Mutating a minibinder against a DinB family protein

The target was a DinB family protein from Gemmatimonadota.

Target sequence: MTDRTLSLLLGTIQPLRGRAWHGGVTPVGALRGVTAKQAAWAPAPKRSSIWGLTLHVAYWKYTVRRHLEGGEGPRFPRSPANFPRVPRPATEAAWREDCRLAAEEHRKFVEAVKRFDPKRLNRRPPTGKKWTYGEMILGVLAHDAYHTGQIQLLKRLWRARQRI

Starting binder sequence: GLTPEEQDQEMWEAMMDVIKEVAKSKGMSLVEVHEAFQAFVVELAEEGIEPTPEALEKFKKRFDN

All structures and binding effects here came from computation, and none was measured.

Step 1. We begin with M15L, in the binder's first helix, where Met15 lay against the target's Ala142 and Tyr146. With it installed, the binder was predicted to be far inferior, so the starting design remained the baseline. Leucine reached the same residues, which left the loss unexplained, although its branched shape may have fitted less well than flexible methionine.

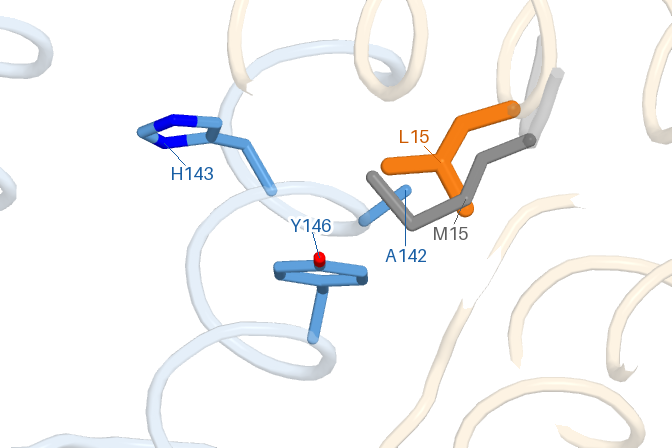
M15L beside Ala142, His143 and Tyr146, with the old side chain gray, the new one orange and target residues blue. In every panel, a dashed line is a polar contact in that particular model; a bond that most other predictions lack is treated as absent in the text.

Step 2. W12H came with H34Y. The binder's Trp12, in helix 1, contacted target residues Trp60, Trp131, Gly139, Val140 and His143. Its His34, in helix 2, touched the target's Leu138, Leu141 and Ala142 and made backbone hydrogen bonds there. Relative to the baseline, the pair weakened the predicted interaction and was dropped. His12 lost the target's Val140 but hydrogen-bonded to the Gly139 backbone, while Tyr34 added target Thr12 and shifted its hydrogen bonding to the Leu141 backbone. The two effects could not be separated.

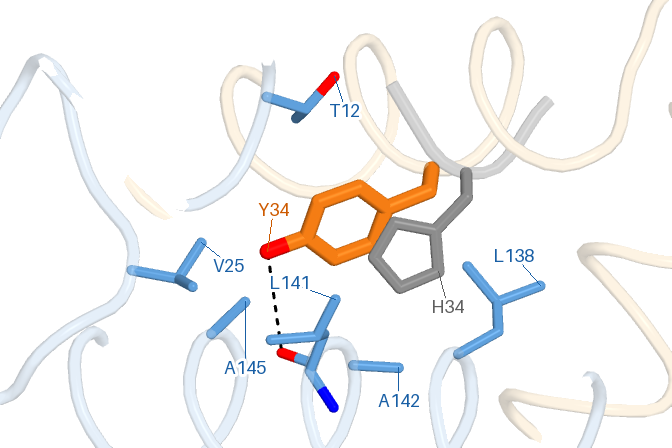
H34Y amid target Thr12, Leu138, Leu141 and Ala142.

Step 3. Next came W12H alone, replacing that same broadly packed tryptophan. What it did to modelled binding was weaken it greatly, and it was rejected. Histidine retained only the target's Trp131 and Gly139. In this baseline, the smaller ring probably left too much of the aromatic pocket empty.

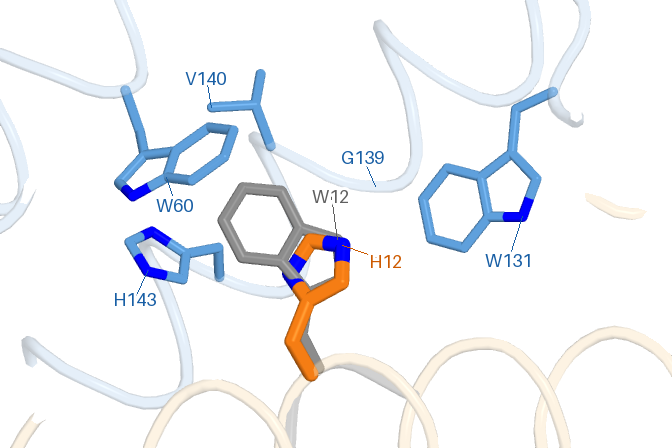
W12H with target Trp60, Trp131, Gly139, Val140 and His143.

Step 4. M16Y was paired with E46L. The binder's Met16, in helix 1, rested on target Trp131, Glu135 and Gly139, while Glu46, in helix 2, grazed target Arg156. Together they were a large loss for predicted binding and were discarded. Tyr16 gave up Gly139, and Leu46 stayed peripheral. A rigid ring may have sat awkwardly there, but neither mutation was tested alone.

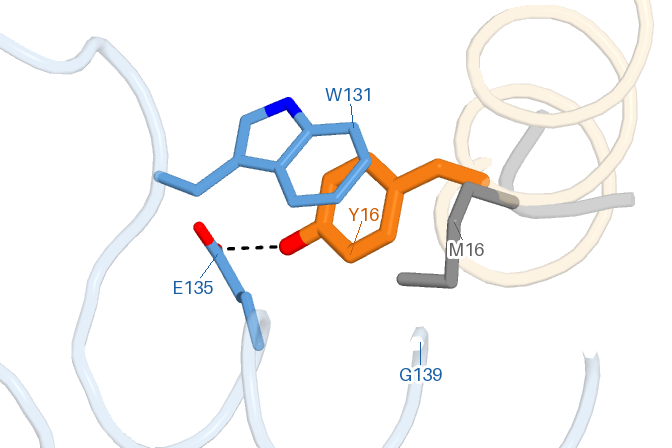
M16Y near target Trp131, Glu135 and Gly139.

Step 5. M16V put a short, branched side chain in place of that methionine. It seemed to leave computed affinity about where it was, and the baseline stood. Valine touched only the target's Trp131, but binder Ile19 now met target Leu138, perhaps compensating. Methionine's full reach was apparently unnecessary.

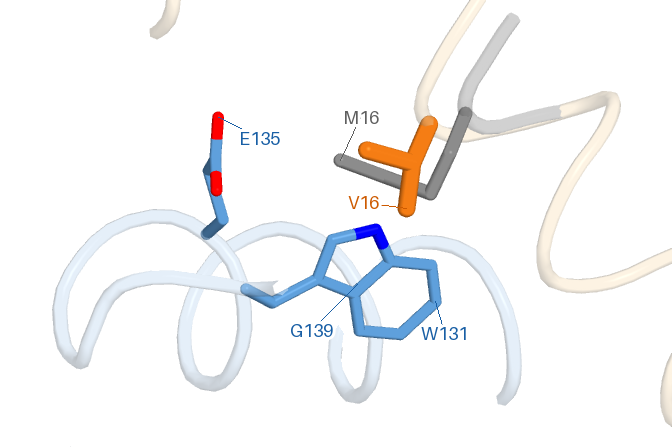
M16V alongside target Trp131, Glu135 and Gly139.

Step 6. D8F replaced an aspartate in binder helix 1 that hydrogen-bonded to the target's His56, His143 and His147 and touched Phe83. With it installed, the binder was predicted to be inferior, so aspartate stayed. Phenylalanine leaned on target His56, Trp60 and His143 but could not make those hydrogen bonds. Nonpolar contact was probably a poor substitute for a carboxylate among histidines.

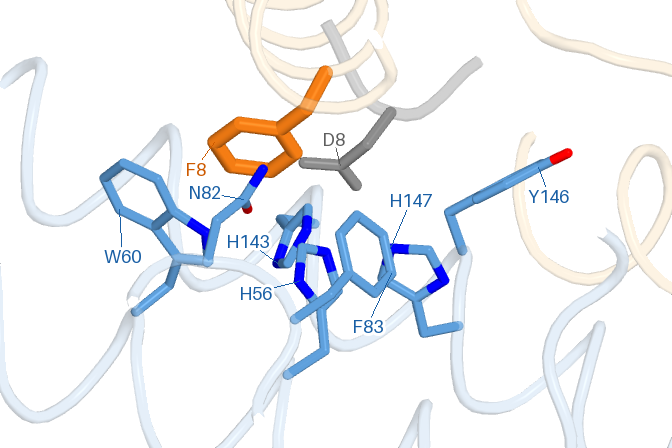
D8F facing target His56, Trp60, His143 and His147.

Step 7. E13K accompanied Q38R. The binder's Glu13, in helix 1, formed a salt bridge with target Lys130. Its Gln38, in helix 2, hydrogen-bonded to target Gln14 and the Thr12 backbone and touched Trp21. Relative to the baseline, the predicted interaction was neither clearly stronger nor weaker, and neither mutation was kept. Lys13 found no stable partner, and Arg38 retained only the backbone bond. The lost contacts probably contributed little, unless the effects cancelled.

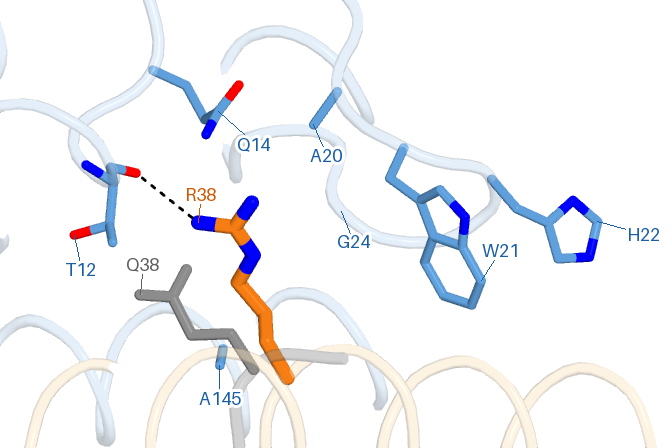
Q38R near target Thr12, Gln14 and Trp21.

Step 8. E50D shortened a glutamate in the binder loop after helix 2, which paired with target Arg47 and touched Leu153. What it did to computed binding was weaken it sharply, so glutamate remained. Aspartate preserved both the salt bridge and the packing, so the contacts offered no explanation. Perhaps the shorter side chain strained the loop.

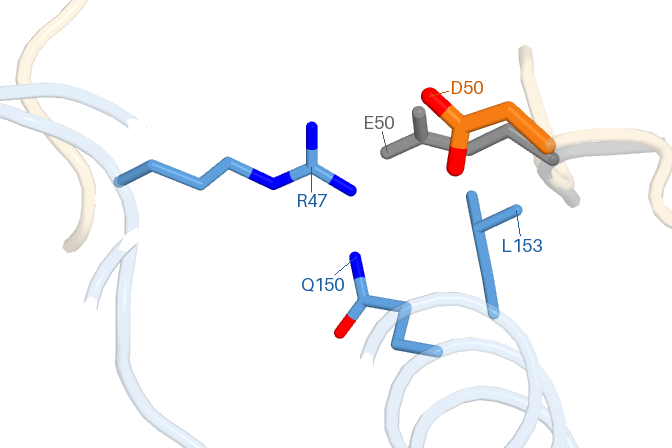
E50D with target Arg47, Gln150 and Leu153.

Step 9. W12H returned with Q38A, replacing the binder's pocket tryptophan and the glutamine bonded to target Thr12 and Gln14. The combination was a large predicted loss for binding and was set aside. His12 missed the target's Gly139 and Val140, and Ala38 touched its Trp21 and His22 without hydrogen bonding. Given step 3, W12H could have accounted for the loss by itself.

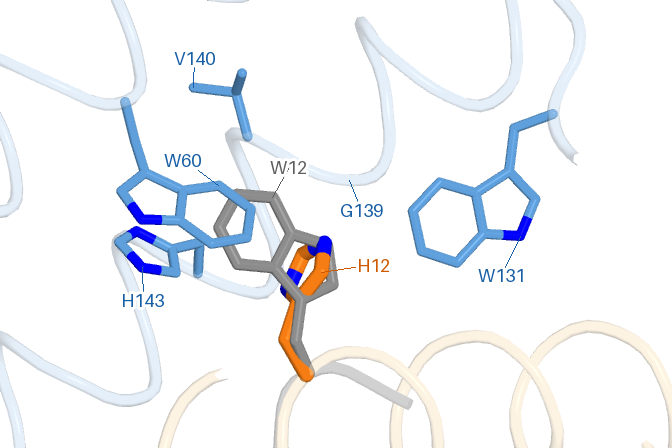
W12H among target Trp60, Trp131, Gly139, Val140 and His143.

Step 10. E13N removed the charge from the binder glutamate paired with target Lys130. It appeared to leave predicted affinity roughly unchanged and was not adopted. Asparagine merely brushed the target's Lys130 and Trp131. As in step 7, the salt bridge looked dispensable, perhaps because water competed for both charges.

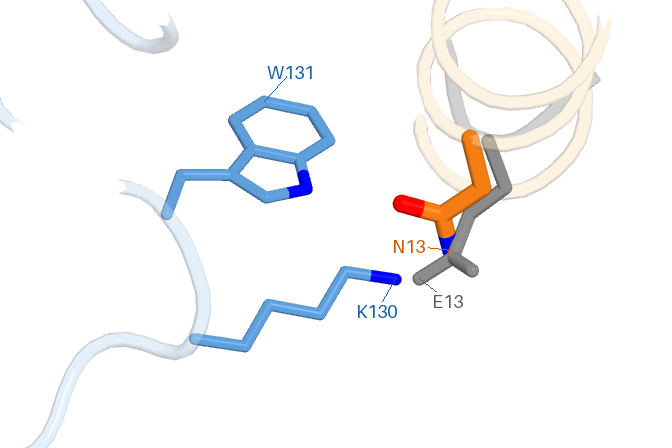
E13N next to target Lys130 and Trp131.

Step 11. H34L replaced the binder histidine that packed against target Leu138, Leu141 and Ala142 and hydrogen-bonded to the backbone of Leu138 and Ala142. With it installed, the binder was predicted to be superior and became the baseline. Leucine kept the packing without the hydrogen bonds, and binder Met16 gained target Leu138. This hydrophobic patch probably suited a side chain with no polar atoms to bury.

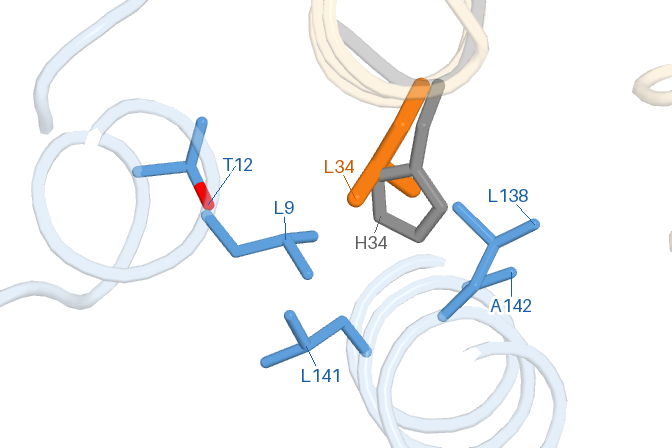
H34L against target Leu138, Leu141 and Ala142.

Step 12. L30Q and E35Q both lay in binder helix 2. Leu30 touched the target's Leu138, and Glu35 touched its Thr12 and His22. Relative to the baseline, the pair made the modelled interaction stronger, and both were carried forward. Gln30 only skimmed target Met1 and Leu138, Gln35 kept Thr12, and binder Glu50 gained a hydrogen bond to target Gln150. The local contacts did not explain the gain, and neither mutation could be credited alone.

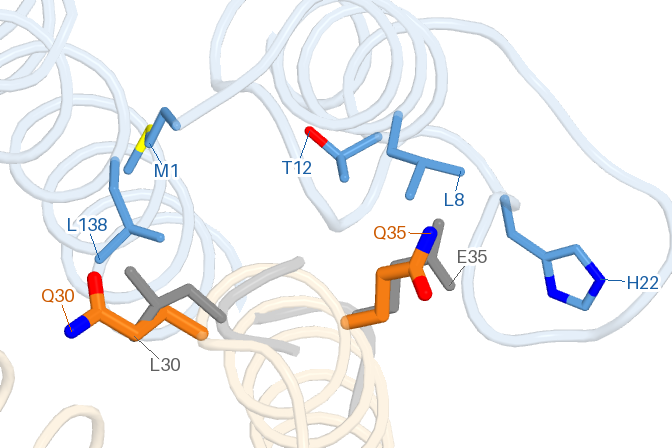
L30Q and E35Q with target Met1, Thr12, His22 and Leu138.

Step 13. Q38D came with P51A. The binder's Gln38 now rested on target Trp21 and Val25, and its loop residue Pro51 on target Tyr146, Gly149 and Gln150. What the pair did to predicted binding was leave it much as it was, so the baseline held. Asp38 made only glancing contacts, and Ala51 kept just Tyr146. The surrendered packing was probably secondary.

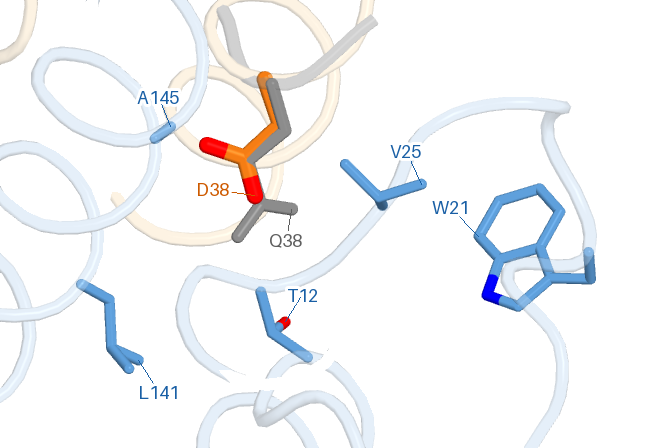
Q38D near target Thr12, Trp21, Val25, Leu141 and Ala145.

Step 14. E43Q neutralized a glutamate in binder helix 2 that formed a salt bridge with target Arg19. It was about binding-neutral in the prediction and was not retained. Glutamine had no lasting target contact, suggesting that this charge pair also added little.

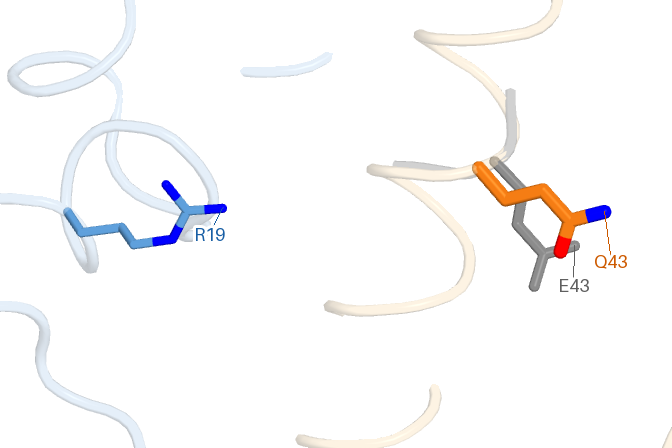
E43Q and target Arg19.

Step 15. W12H was tried on the current baseline, where the binder's Trp12 still touched target Trp60, Trp131, Gly139, Val140 and His143. It seemed to leave computed affinity about where it was, and tryptophan stayed. Histidine contacted only the two target tryptophans, so its contacts did not explain the contrast with step 3. The improved helix 2 may have reduced the binder's dependence on this pocket.

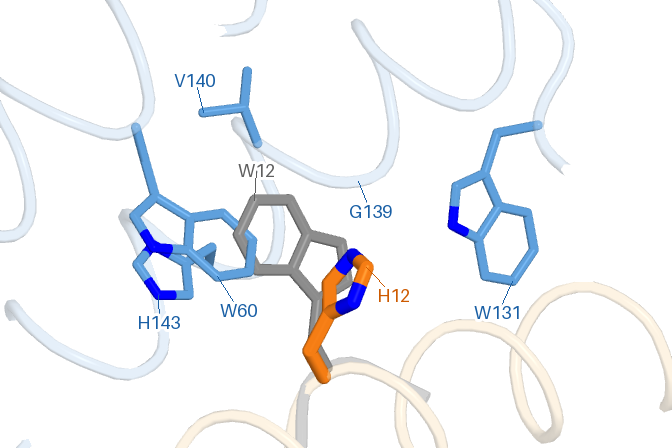
W12H beside target Trp60, Trp131, Gly139, Val140 and His143.

Step 16. P4Y was combined with L34I. The binder's Pro4, early in helix 1, touched target Phe83, and its Leu34 now contacted target Thr12, Leu138, Leu141 and Ala142. With both installed, the binder was predicted to be inferior, and they were dropped. Tyr4 added packing and backbone hydrogen bonds at target Lys46 and Arg47, while Ile34 lost Thr12 and Ala142. Isoleucine's branching near the backbone may have fitted poorly, though tyrosine could also have been responsible.

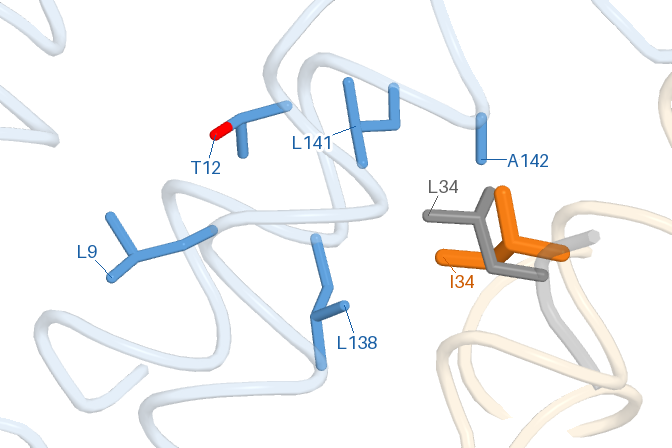
L34I with target Thr12, Leu138, Leu141 and Ala142.

Step 17. M11A joined L34S. The binder's Met11, in helix 1, lay on target Tyr146, and Leu34 occupied the same hydrophobic patch. Relative to the baseline, the pair made the predicted interaction far weaker and was rejected. Ala11 still reached Tyr146, but Ser34 scarcely met the target's Thr12 and Leu138. Small, polar serine probably left the patch uncovered, although trimming Met11 may have contributed.

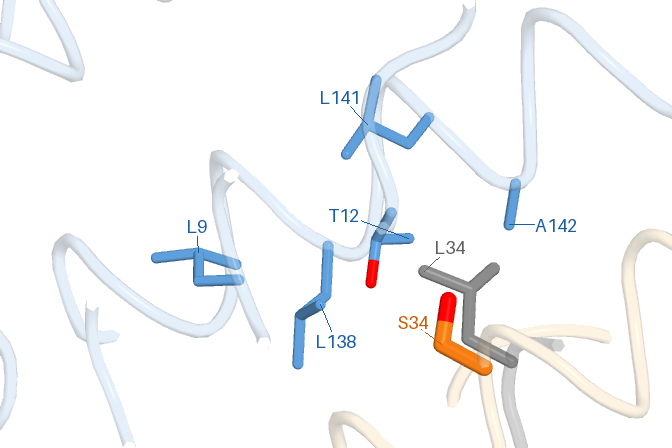
L34S opposite target Thr12, Leu138, Leu141 and Ala142.

The best design was the one from step 12, carrying L30Q, H34L and E35Q. It was predicted to bind far better than the starting design, with a confidently modelled interface.

Final binder sequence: GLTPEEQDQEMWEAMMDVIKEVAKSKGMSQVEVLQAFQAFVVELAEEGIEPTPEALEKFKKRFDN

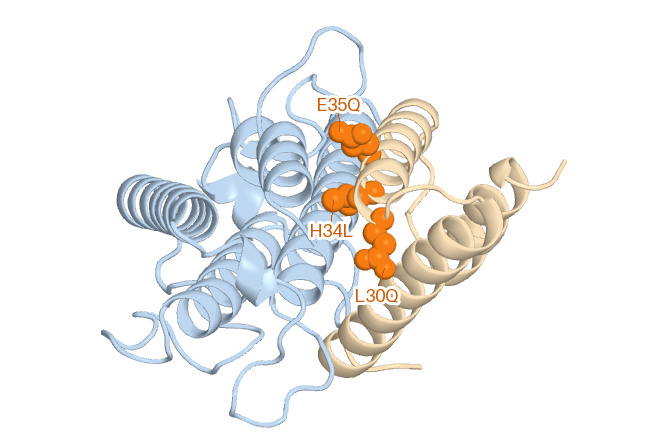
The final complex, with the target pale blue, the binder pale orange and the side chains that differ from the start as orange spheres.

So what does this target want? The predictions favored a binder built around the target helix running through Leu138, Ala142, His143 and Tyr146. On the binder, they favored leucine at position 34 for the hydrophobic patch, aspartate at 8 for the histidines, methionine at 15 and glutamate at 50. Tryptophan was the safer choice for the aromatic pocket at 12, although the improved baseline tolerated histidine. Glutamines at 30 and 35 were favored as a pair.

The modelled binding was more forgiving of valine at binder position 16, of substitutions at 38 and 51, and of losing the salt bridges at 13 and 43. The predictions argued against phenylalanine at 8, against even the conservative M15L and E50D, and, less firmly because they came with other mutations, against tyrosine at 16 and tyrosine, isoleucine or serine at 34.